Student: The target is a DUF302 domain-containing protein from Campylobacter, possibly just one domain of it: MFEHSKLAKEVNLEMRDTVVVAFGAPKAGTPLMQCEPSIALELPLKMVIYKDNDSKTVVAYRDIKDIAKSYGANCDEVVNKLSAAQSNFFKAITK

The starting binder is an antibody Fv, numbered sequentially along each chain: VH: QVQLVQSGAEVKKPGASVKLSCKASGFTFTDYTISWVRQAPGQGLEWMGEILVKSGTTNYAQKFQGRVTITADTSTSTAYMELSSLRSEDTAVYYCARVHGTYPGIYIFTLDGGGDSWGQGTLVTVSS VL: DIQMTQSPSSLSASVGDKVTITCHASQGIRFFLAWYQQKPGKAPKPLIYAADRLHSGVPSRFSGGGSGADYTLTISSLQPEDFATYYCQQYDSLPWTFGQGTKVEIK

Here is the predicted structure of the unmutated complex.
Amino acid sequence: MFEHSKLAKEVNLEMRDTVVVAFGAPKAGTPLMQCEPSIALELPLKMVIYKDNDSKTVVAYRDIKDIAKSYGANCDEVVNKLSAAQSNFFKAITK
Amino acid sequence: QVQLVQSGAEVKKPGASVKLSCKASGFTFTDYTISWVRQAPGQGLEWMGEILVKSGTTNYAQKFQGRVTITADTSTSTAYMELSSLRSEDTAVYYCARVHGTYPGIYIFTLDGGGDSWGQGTLVTVSS
Amino acid sequence: DIQMTQSPSSLSASVGDKVTITCHASQGIRFFLAWYQQKPGKAPKPLIYAADRLHSGVPSRFSGGGSGADYTLTISSLQPEDFATYYCQQYDSLPWTFGQGTKVEIK
Repeated sequence: MFEHSKLAKEVNLEMRDTVVVAFGAPKAGTPLMQCEPSIALELPLKMVIYKDNDSKTVVAYRDIKDIAKSYGANCDEVVNKLSAAQSNFFKAITK
Repeated sequence: QVQLVQSGAEVKKPGASVKLSCKASGFTFTDYTISWVRQAPGQGLEWMGEILVKSGTTNYAQKFQGRVTITADTSTSTAYMELSSLRSEDTAVYYCARVHGTYPGIYIFTLDGGGDSWGQGTLVTVSS
Repeated sequence: DIQMTQSPSSLSASVGDKVTITCHASQGIRFFLAWYQQKPGKAPKPLIYAADRLHSGVPSRFSGGGSGADYTLTISSLQPEDFATYYCQQYDSLPWTFGQGTKVEIK
């Protein structure tokens, strides 16, 4: 968990509260890296949580399907499992 | 109060173009995506395309690619949709809807995802 | 494109009835599903997002459920103001697509 507003204060800068949460699943991440080693740069998968200018809670992330496509990773079964896990994690943190 | 106020009804001949407006108020326009959805008489809803207001990035349904242009003017908080080469089957009510914005390569989801506020609709009639 | 199929296309019901509408997607949509209510001459009104979350101001008699490719909208006790057409919509991927609608009529 990275709390960017707290880190900003350590260097005398102010920003809105912004939290990055990492999602790690070795059982799913390992097969993906076996399929395409360079995709490890994108792992662990992450989500950012902040409030927008209208005080709405926002969660943002990159869909692993899009990440895998950009890497040319041809491992659809693993990617689909991670995509489902990613969306379940999103739903859990927005409840 | 979140509001999307659309321009008035239009009557057009086949082959013409129409440009509709959708004026936003009560929210930070640049944080959102504006989608355009139409509904032919007695029919369901059909997504036409969207604009990510901050970046100006557009996405269009394949059916409308080449005929639709969606733009936004941040100085007036107004989105526009222009549809060219009109045909009688383009007769429909056209809606704009607010969706929390997406950026290229990033999915952004809010608690009220999908179209969370809609304009009143604009009837476009195409007849010879 | 993800095709959305609603069932039934129409139904007749009485005030107080429990109504269930189903929505089937041609592939899994990871709970990225919305429900709308539309009355004649009006814009669609958002009811539910993320398959089971109520929009602000929506009565608690409305509920949503489902996962994967199959989703439901339930009205636990139908009220006079609930006679309308209901649409599901997926927002898992572009283009966003809608079900054909379910018309709920007074019996």

Where does it sit?

Tutor: Heavy-chain CDR-H3 lies along the target strand containing Val59 and Tyr61, while the light-chain loops face a helix bearing Ser87, Phe90 and Lys91. All structures and outcomes here are computed predictions, not assay measurements.

Student: What happens with histidine in place of heavy-chain Tyr107 and arginine in place of heavy-chain Leu111, both in CDR-H3?

Tutor: Predicted binding is about the same. Histidine keeps the backbone hydrogen bond to target Tyr61 and adds a hydrogen bond to Asp63. Arginine trades packing on target Thr94 for a hydrogen bond to the Lys95 backbone. The starting design remains the incumbent.

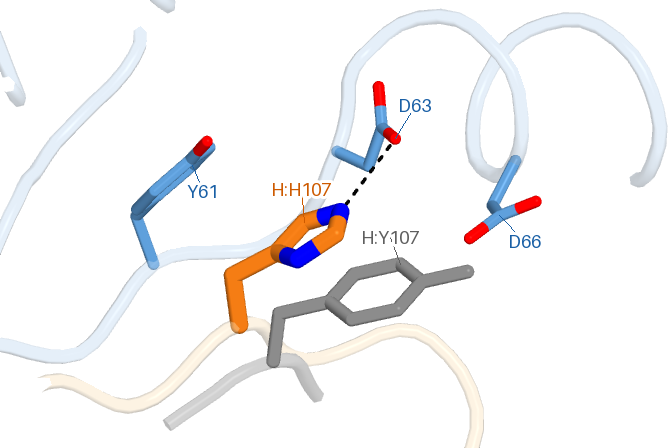
Histidine in place of heavy-chain Tyr107 near target Tyr61, Asp63 and Asp66, with the old side chain gray, the new orange and target residues blue. Throughout, dashed lines are the polar contacts of just the one model drawn; the text counts only contacts that most of the models share.

Student: And glutamate in place of heavy-chain Asp31, in CDR-H1, with serine in place of heavy-chain Asp112?

Tutor: Affinity is expected to hold steady, so neither is kept. Glutamate still hydrogen-bonds to target Asn53 and still puts negative charge near Asp52. Serine gives up only a faint contact with target Lys56.

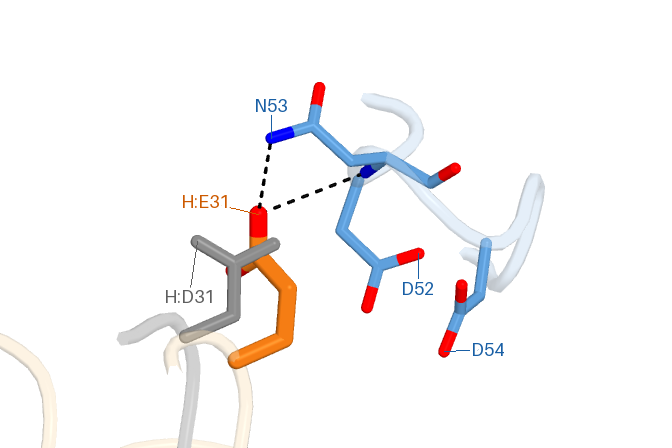
Glutamate in place of heavy-chain Asp31, with target Asp52, Asn53 and Asp54.

Student: What about valine in place of heavy-chain Leu111?

Tutor: The model finds this mutant about as likely to bind, and the incumbent stays. Leucine rests on target Thr94, whereas valine packs on Thr57 and Val59 and pairs its backbone with Thr57, apparently an even exchange.

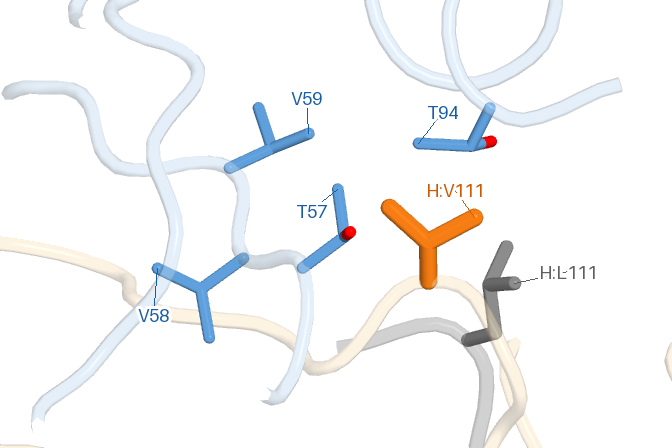
Valine in place of heavy-chain Leu111, with target Thr57, Val58, Val59 and Thr94.

Student: In CDR-L2, what does threonine in place of light-chain Arg53 do?

Tutor: It leaves predicted affinity level and is not adopted. Arginine hydrogen-bonds to the backbone of target Lys91 and Thr94 and packs on Lys95; the short threonine only grazes Lys91. A new salt bridge from light-chain Asp52 to target Lys95 may compensate.

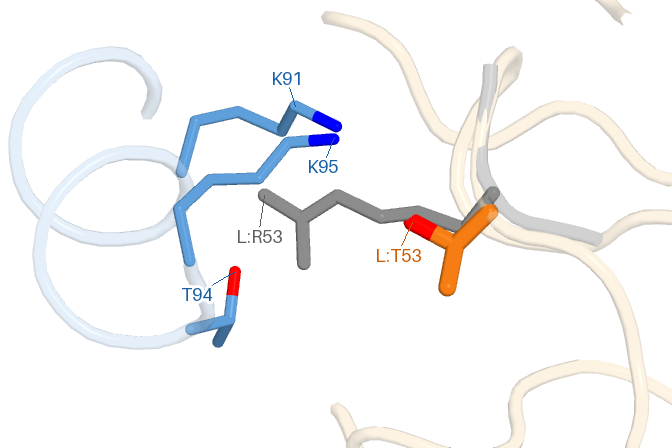
Threonine in place of light-chain Arg53, with target Lys91, Thr94 and Lys95.

Student: And glycine in place of light-chain Arg30, in CDR-L1?

Tutor: That is predicted to impair binding, so the arginine stays. It forms a salt bridge with target Asp63, hydrogen-bonds to Ser83 and packs on Ser87, all of which glycine loses. Light-chain Asp92 gains a salt bridge to target Lys65, though near the like-charged Asp63, and this seemingly falls short.

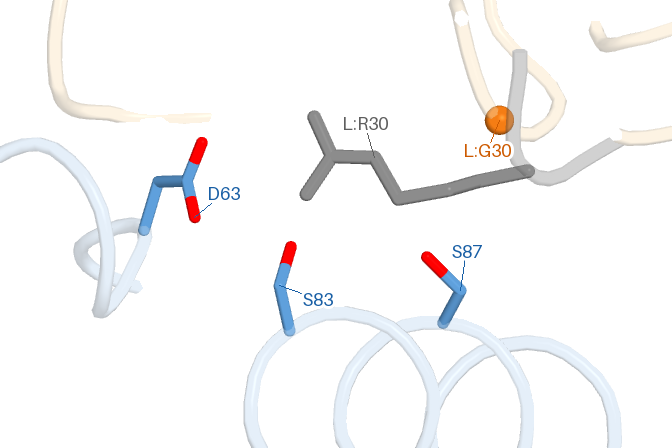
Glycine in place of light-chain Arg30, with target Asp63, Ser83 and Ser87.

Student: How does valine in place of heavy-chain Phe109 fare?

Tutor: It is an equivalent predicted binder, and the incumbent stands. Phenylalanine packs on target Tyr61 and Phe90 and pairs its backbone with Val59, while valine merely brushes Val59 and Phe90. The contacts do not explain why that loss is tolerated.

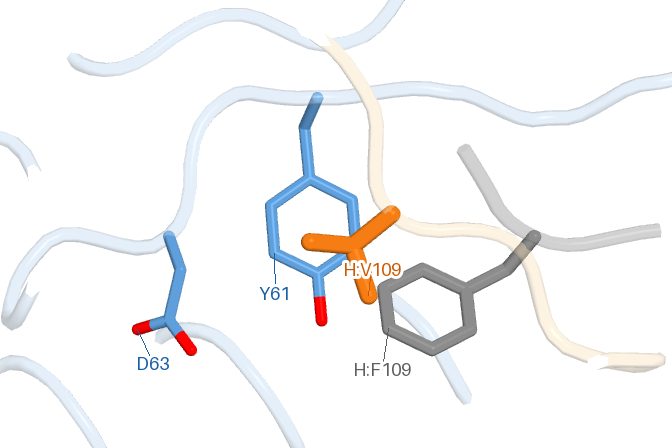
Valine in place of heavy-chain Phe109, with target Tyr61 and Asp63 and the old binder overlaid on the new pose.

Student: What of asparagine in place of both heavy-chain Asp31 and light-chain Arg30?

Tutor: The pair is expected to enhance affinity, and this mutant becomes the incumbent. Heavy-chain Asn31 loses the hydrogen bond to target Asn53 but removes a negative charge beside Asp52 and Asp54. Light-chain Asn30 gives up the Asp63 salt bridge and the positive charge near target Lys65, which light-chain Asp92 now bridges. Unlike glycine, it holds on to target Ser83 and Ser87. Less repulsion is a plausible reason, though neither change can be credited alone.

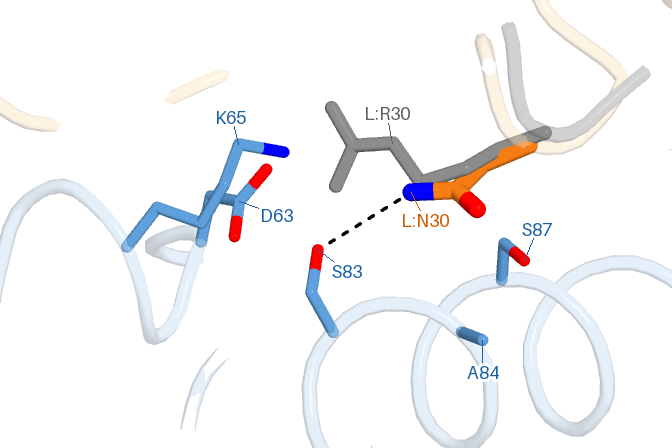
Asparagine in place of light-chain Arg30, with target Asp63, Lys65, Ser83, Ala84 and Ser87.

Student: What does tryptophan in place of heavy-chain Phe27, in CDR-H1, do?

Tutor: Predicted binding hardly moves, and phenylalanine is retained. Either ring only skims target Asp54, so the extra bulk seems to find nothing to pack against.

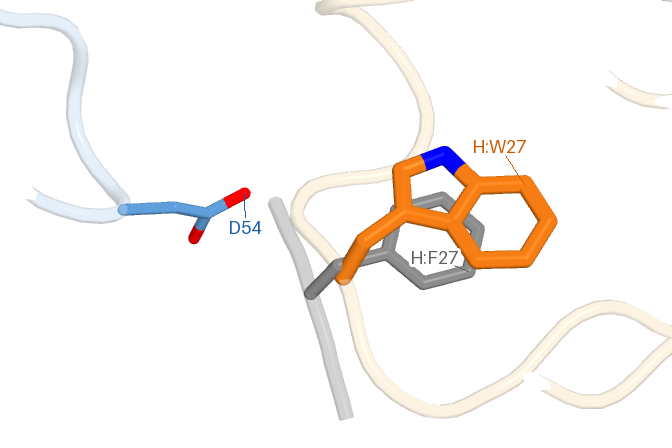
Tryptophan in place of heavy-chain Phe27, with target Asp54.

Student: And isoleucine in place of heavy-chain Phe27, with tyrosine in place of light-chain Asp92 in CDR-L3?

Tutor: This mutant is a poorer predicted binder and is dropped. Isoleucine stays at the fringe of target Asp54. Tyrosine hydrogen-bonds to target Ser83 but forfeits the Lys65 salt bridge. That loss is the likelier cause, although the changes are not separated.

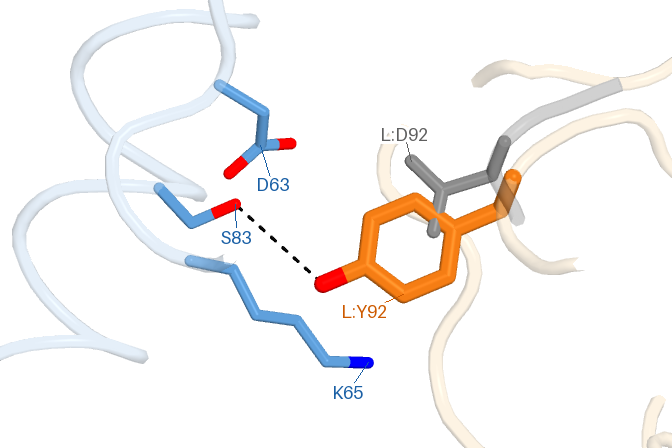
Tyrosine in place of light-chain Asp92, with target Asp63, Lys65 and Ser83.

Student: What about arginine in place of heavy-chain Tyr107?

Tutor: It is predicted to improve binding, giving a new incumbent. Tyrosine only packs on target Asp63, whereas arginine forms a salt bridge with it, keeps the backbone bond to Tyr61 and packs on that residue too. The charge pairing probably outweighs having target Lys65 nearby.

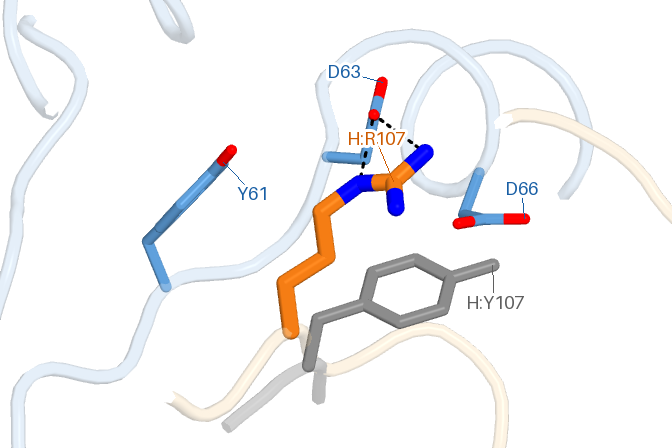
Arginine in place of heavy-chain Tyr107, with target Tyr61, Asp63 and Asp66.

Student: And isoleucine in place of heavy-chain Asn31, with serine in place of heavy-chain Thr110?

Tutor: Expected affinity is essentially unchanged, so both are left behind. Isoleucine trades a hydrogen bond to target Asn53 for packing on Asp52, and serine loses threonine's packing on Lys56. Elsewhere, new hydrogen bonds to the target backbone may offset the lost salt bridge between heavy-chain Asp112 and target Lys56.

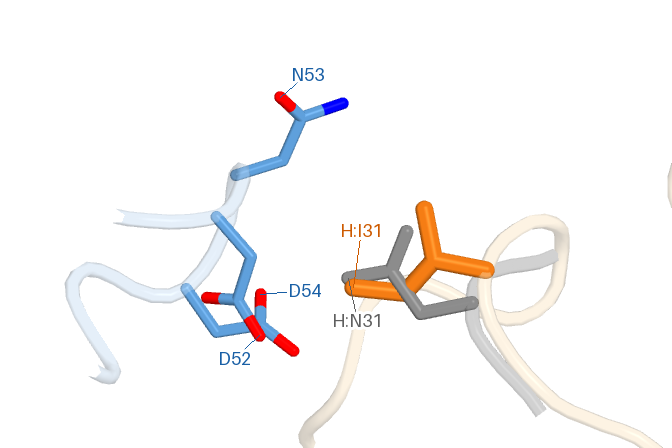
Isoleucine in place of heavy-chain Asn31, with target Asp52, Asn53 and Asp54.

Student: What follows from serine in place of heavy-chain Gly105, in CDR-H3, and asparagine in place of light-chain Asp92?

Tutor: By the model, this mutant is far less likely to bind, and it is discarded. Glycine lies lightly against target Tyr61, Arg62, Asp63 and Asp66; serine packs on Asp66 and may crowd the loop. Asparagine, being neutral, loses the salt bridge to target Lys65. Either or both could be responsible.

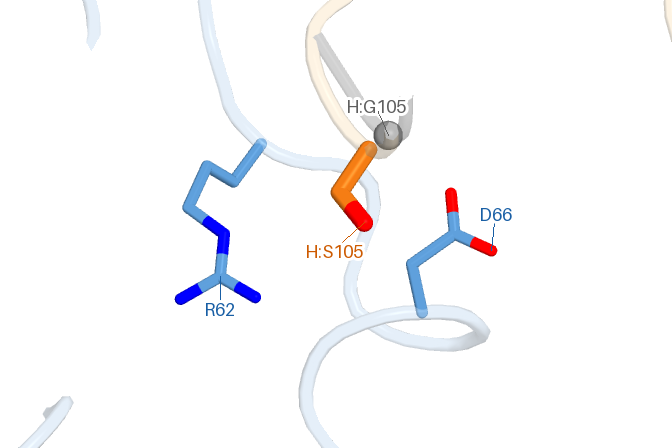
Serine in place of heavy-chain Gly105, with target Arg62 and Asp66.

Student: How about aspartate in place of heavy-chain Gly113, with tyrosine in place of light-chain Arg53?

Tutor: That makes a better predicted binder, which takes over as incumbent. Tyrosine loses the hydrogen bonds to target Thr94 but keeps one to the Lys91 backbone, packs on Lys91 and Lys95, and removes a positive charge beside them. Heavy-chain position 113 has no lasting target contact either way, yet its loop gains packing on target Val58 and Arg62, so aspartate may contribute indirectly.

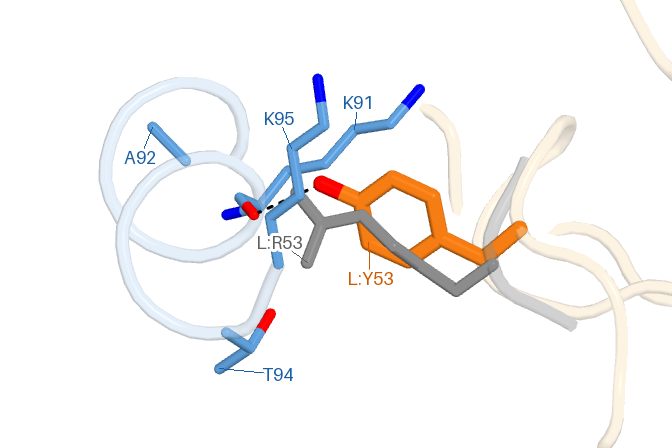
Tyrosine in place of light-chain Arg53, with target Lys91, Ala92, Thr94 and Lys95.

Student: And alanine in place of heavy-chain Gly105, with asparagine in place of heavy-chain Arg107?

Tutor: Together they are expected to reduce affinity sharply, and the incumbent holds. Asparagine keeps the contacts with target Tyr61 but loses the Asp63 salt bridge. Alanine only grazes target Arg62 and Asp66. Both mutants that replace Gly105 fall steeply, suggesting the loop needs glycine's small size or flexibility, though each also loses a salt bridge.

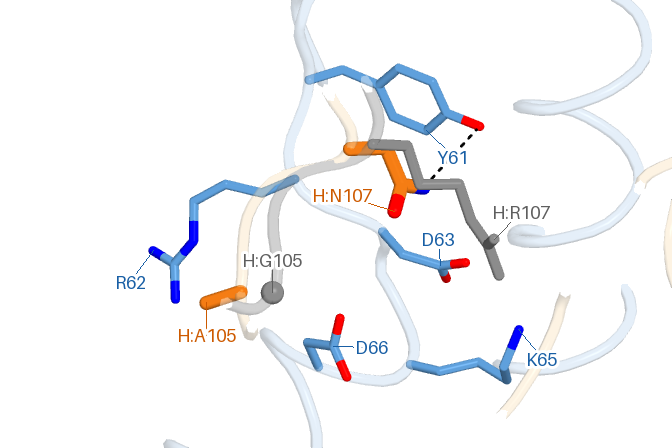
Asparagine in place of heavy-chain Arg107 and alanine in place of heavy-chain Gly105, with target Tyr61, Arg62, Asp63, Lys65 and Asp66.

Student: What about methionine in place of heavy-chain Leu111, with aspartate in place of light-chain Tyr53?

Tutor: Predicted binding is comparable, and neither is carried forward. Methionine reproduces leucine's backbone bond to target Thr57 and its packing on Thr57 and Thr94. Aspartate exchanges tyrosine's packing and hydrogen bond for a salt bridge with target Lys91, perhaps of similar worth.

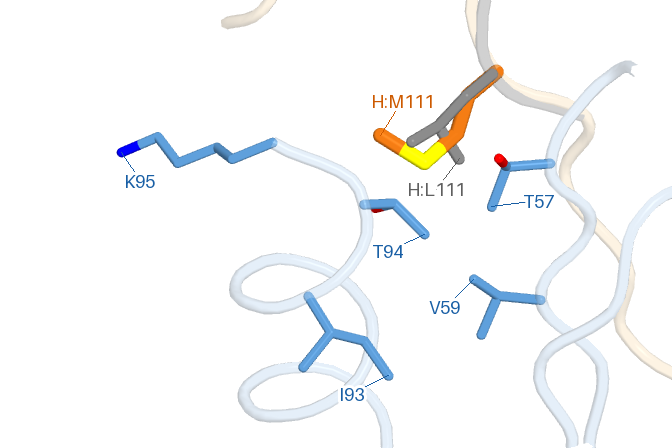
Methionine in place of heavy-chain Leu111, with target Thr57, Val59, Thr94 and Lys95.

Student: Which design is best overall?

Tutor: The incumbent with heavy-chain Asn31, Arg107 and Asp113 and light-chain Asn30 and Tyr53. It is a far better predicted binder than the start, with a confidently modelled interface: VH: QVQLVQSGAEVKKPGASVKLSCKASGFTFTNYTISWVRQAPGQGLEWMGEILVKSGTTNYAQKFQGRVTITADTSTSTAYMELSSLRSEDTAVYYCARVHGTYPGIRIFTLDDGGDSWGQGTLVTVSS VL: DIQMTQSPSSLSASVGDKVTITCHASQGINFFLAWYQQKPGKAPKPLIYAADYLHSGVPSRFSGGGSGADYTLTISSLQPEDFATYYCQQYDSLPWTFGQGTKVEIK

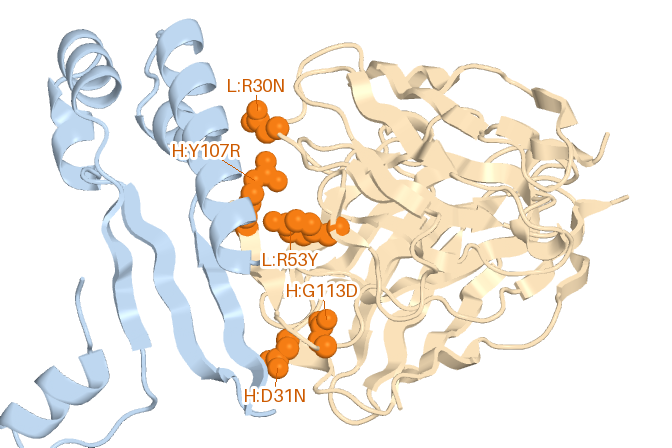
The whole final complex, with the target pale blue, the binder pale orange and side chains that differ from the start as orange spheres.

Student: So what does this target want from a binder?

Tutor: The predictions favor a CDR-H3 whose backbone pairs with target Thr57, Val59 and Tyr61, with arginine at heavy-chain 107 meeting Asp63, the best-isolated gain. Hydrophobic heavy-chain residues at 108, 109 and 111 cover the strand and adjacent helix, and the latter two tolerate substitution.

On the helix, they favor a neutral polar residue at light-chain 30 for target Ser83 and Ser87, alongside light-chain Phe31 and Phe32 packing on Lys91 and Phe90. Target Lys91 suits an acid at light-chain 52 and tyrosine, or perhaps aspartate, at 53. A neutral heavy-chain 31 appears to suit the acidic patch at target Asp52 and Asp54.

They argue against stripping the side chain from light-chain 30 and, on evidence from paired changes only, against replacing heavy-chain Gly105 or removing the charges of heavy-chain Arg107 and light-chain Asp92, which pair with target Asp63 and Lys65.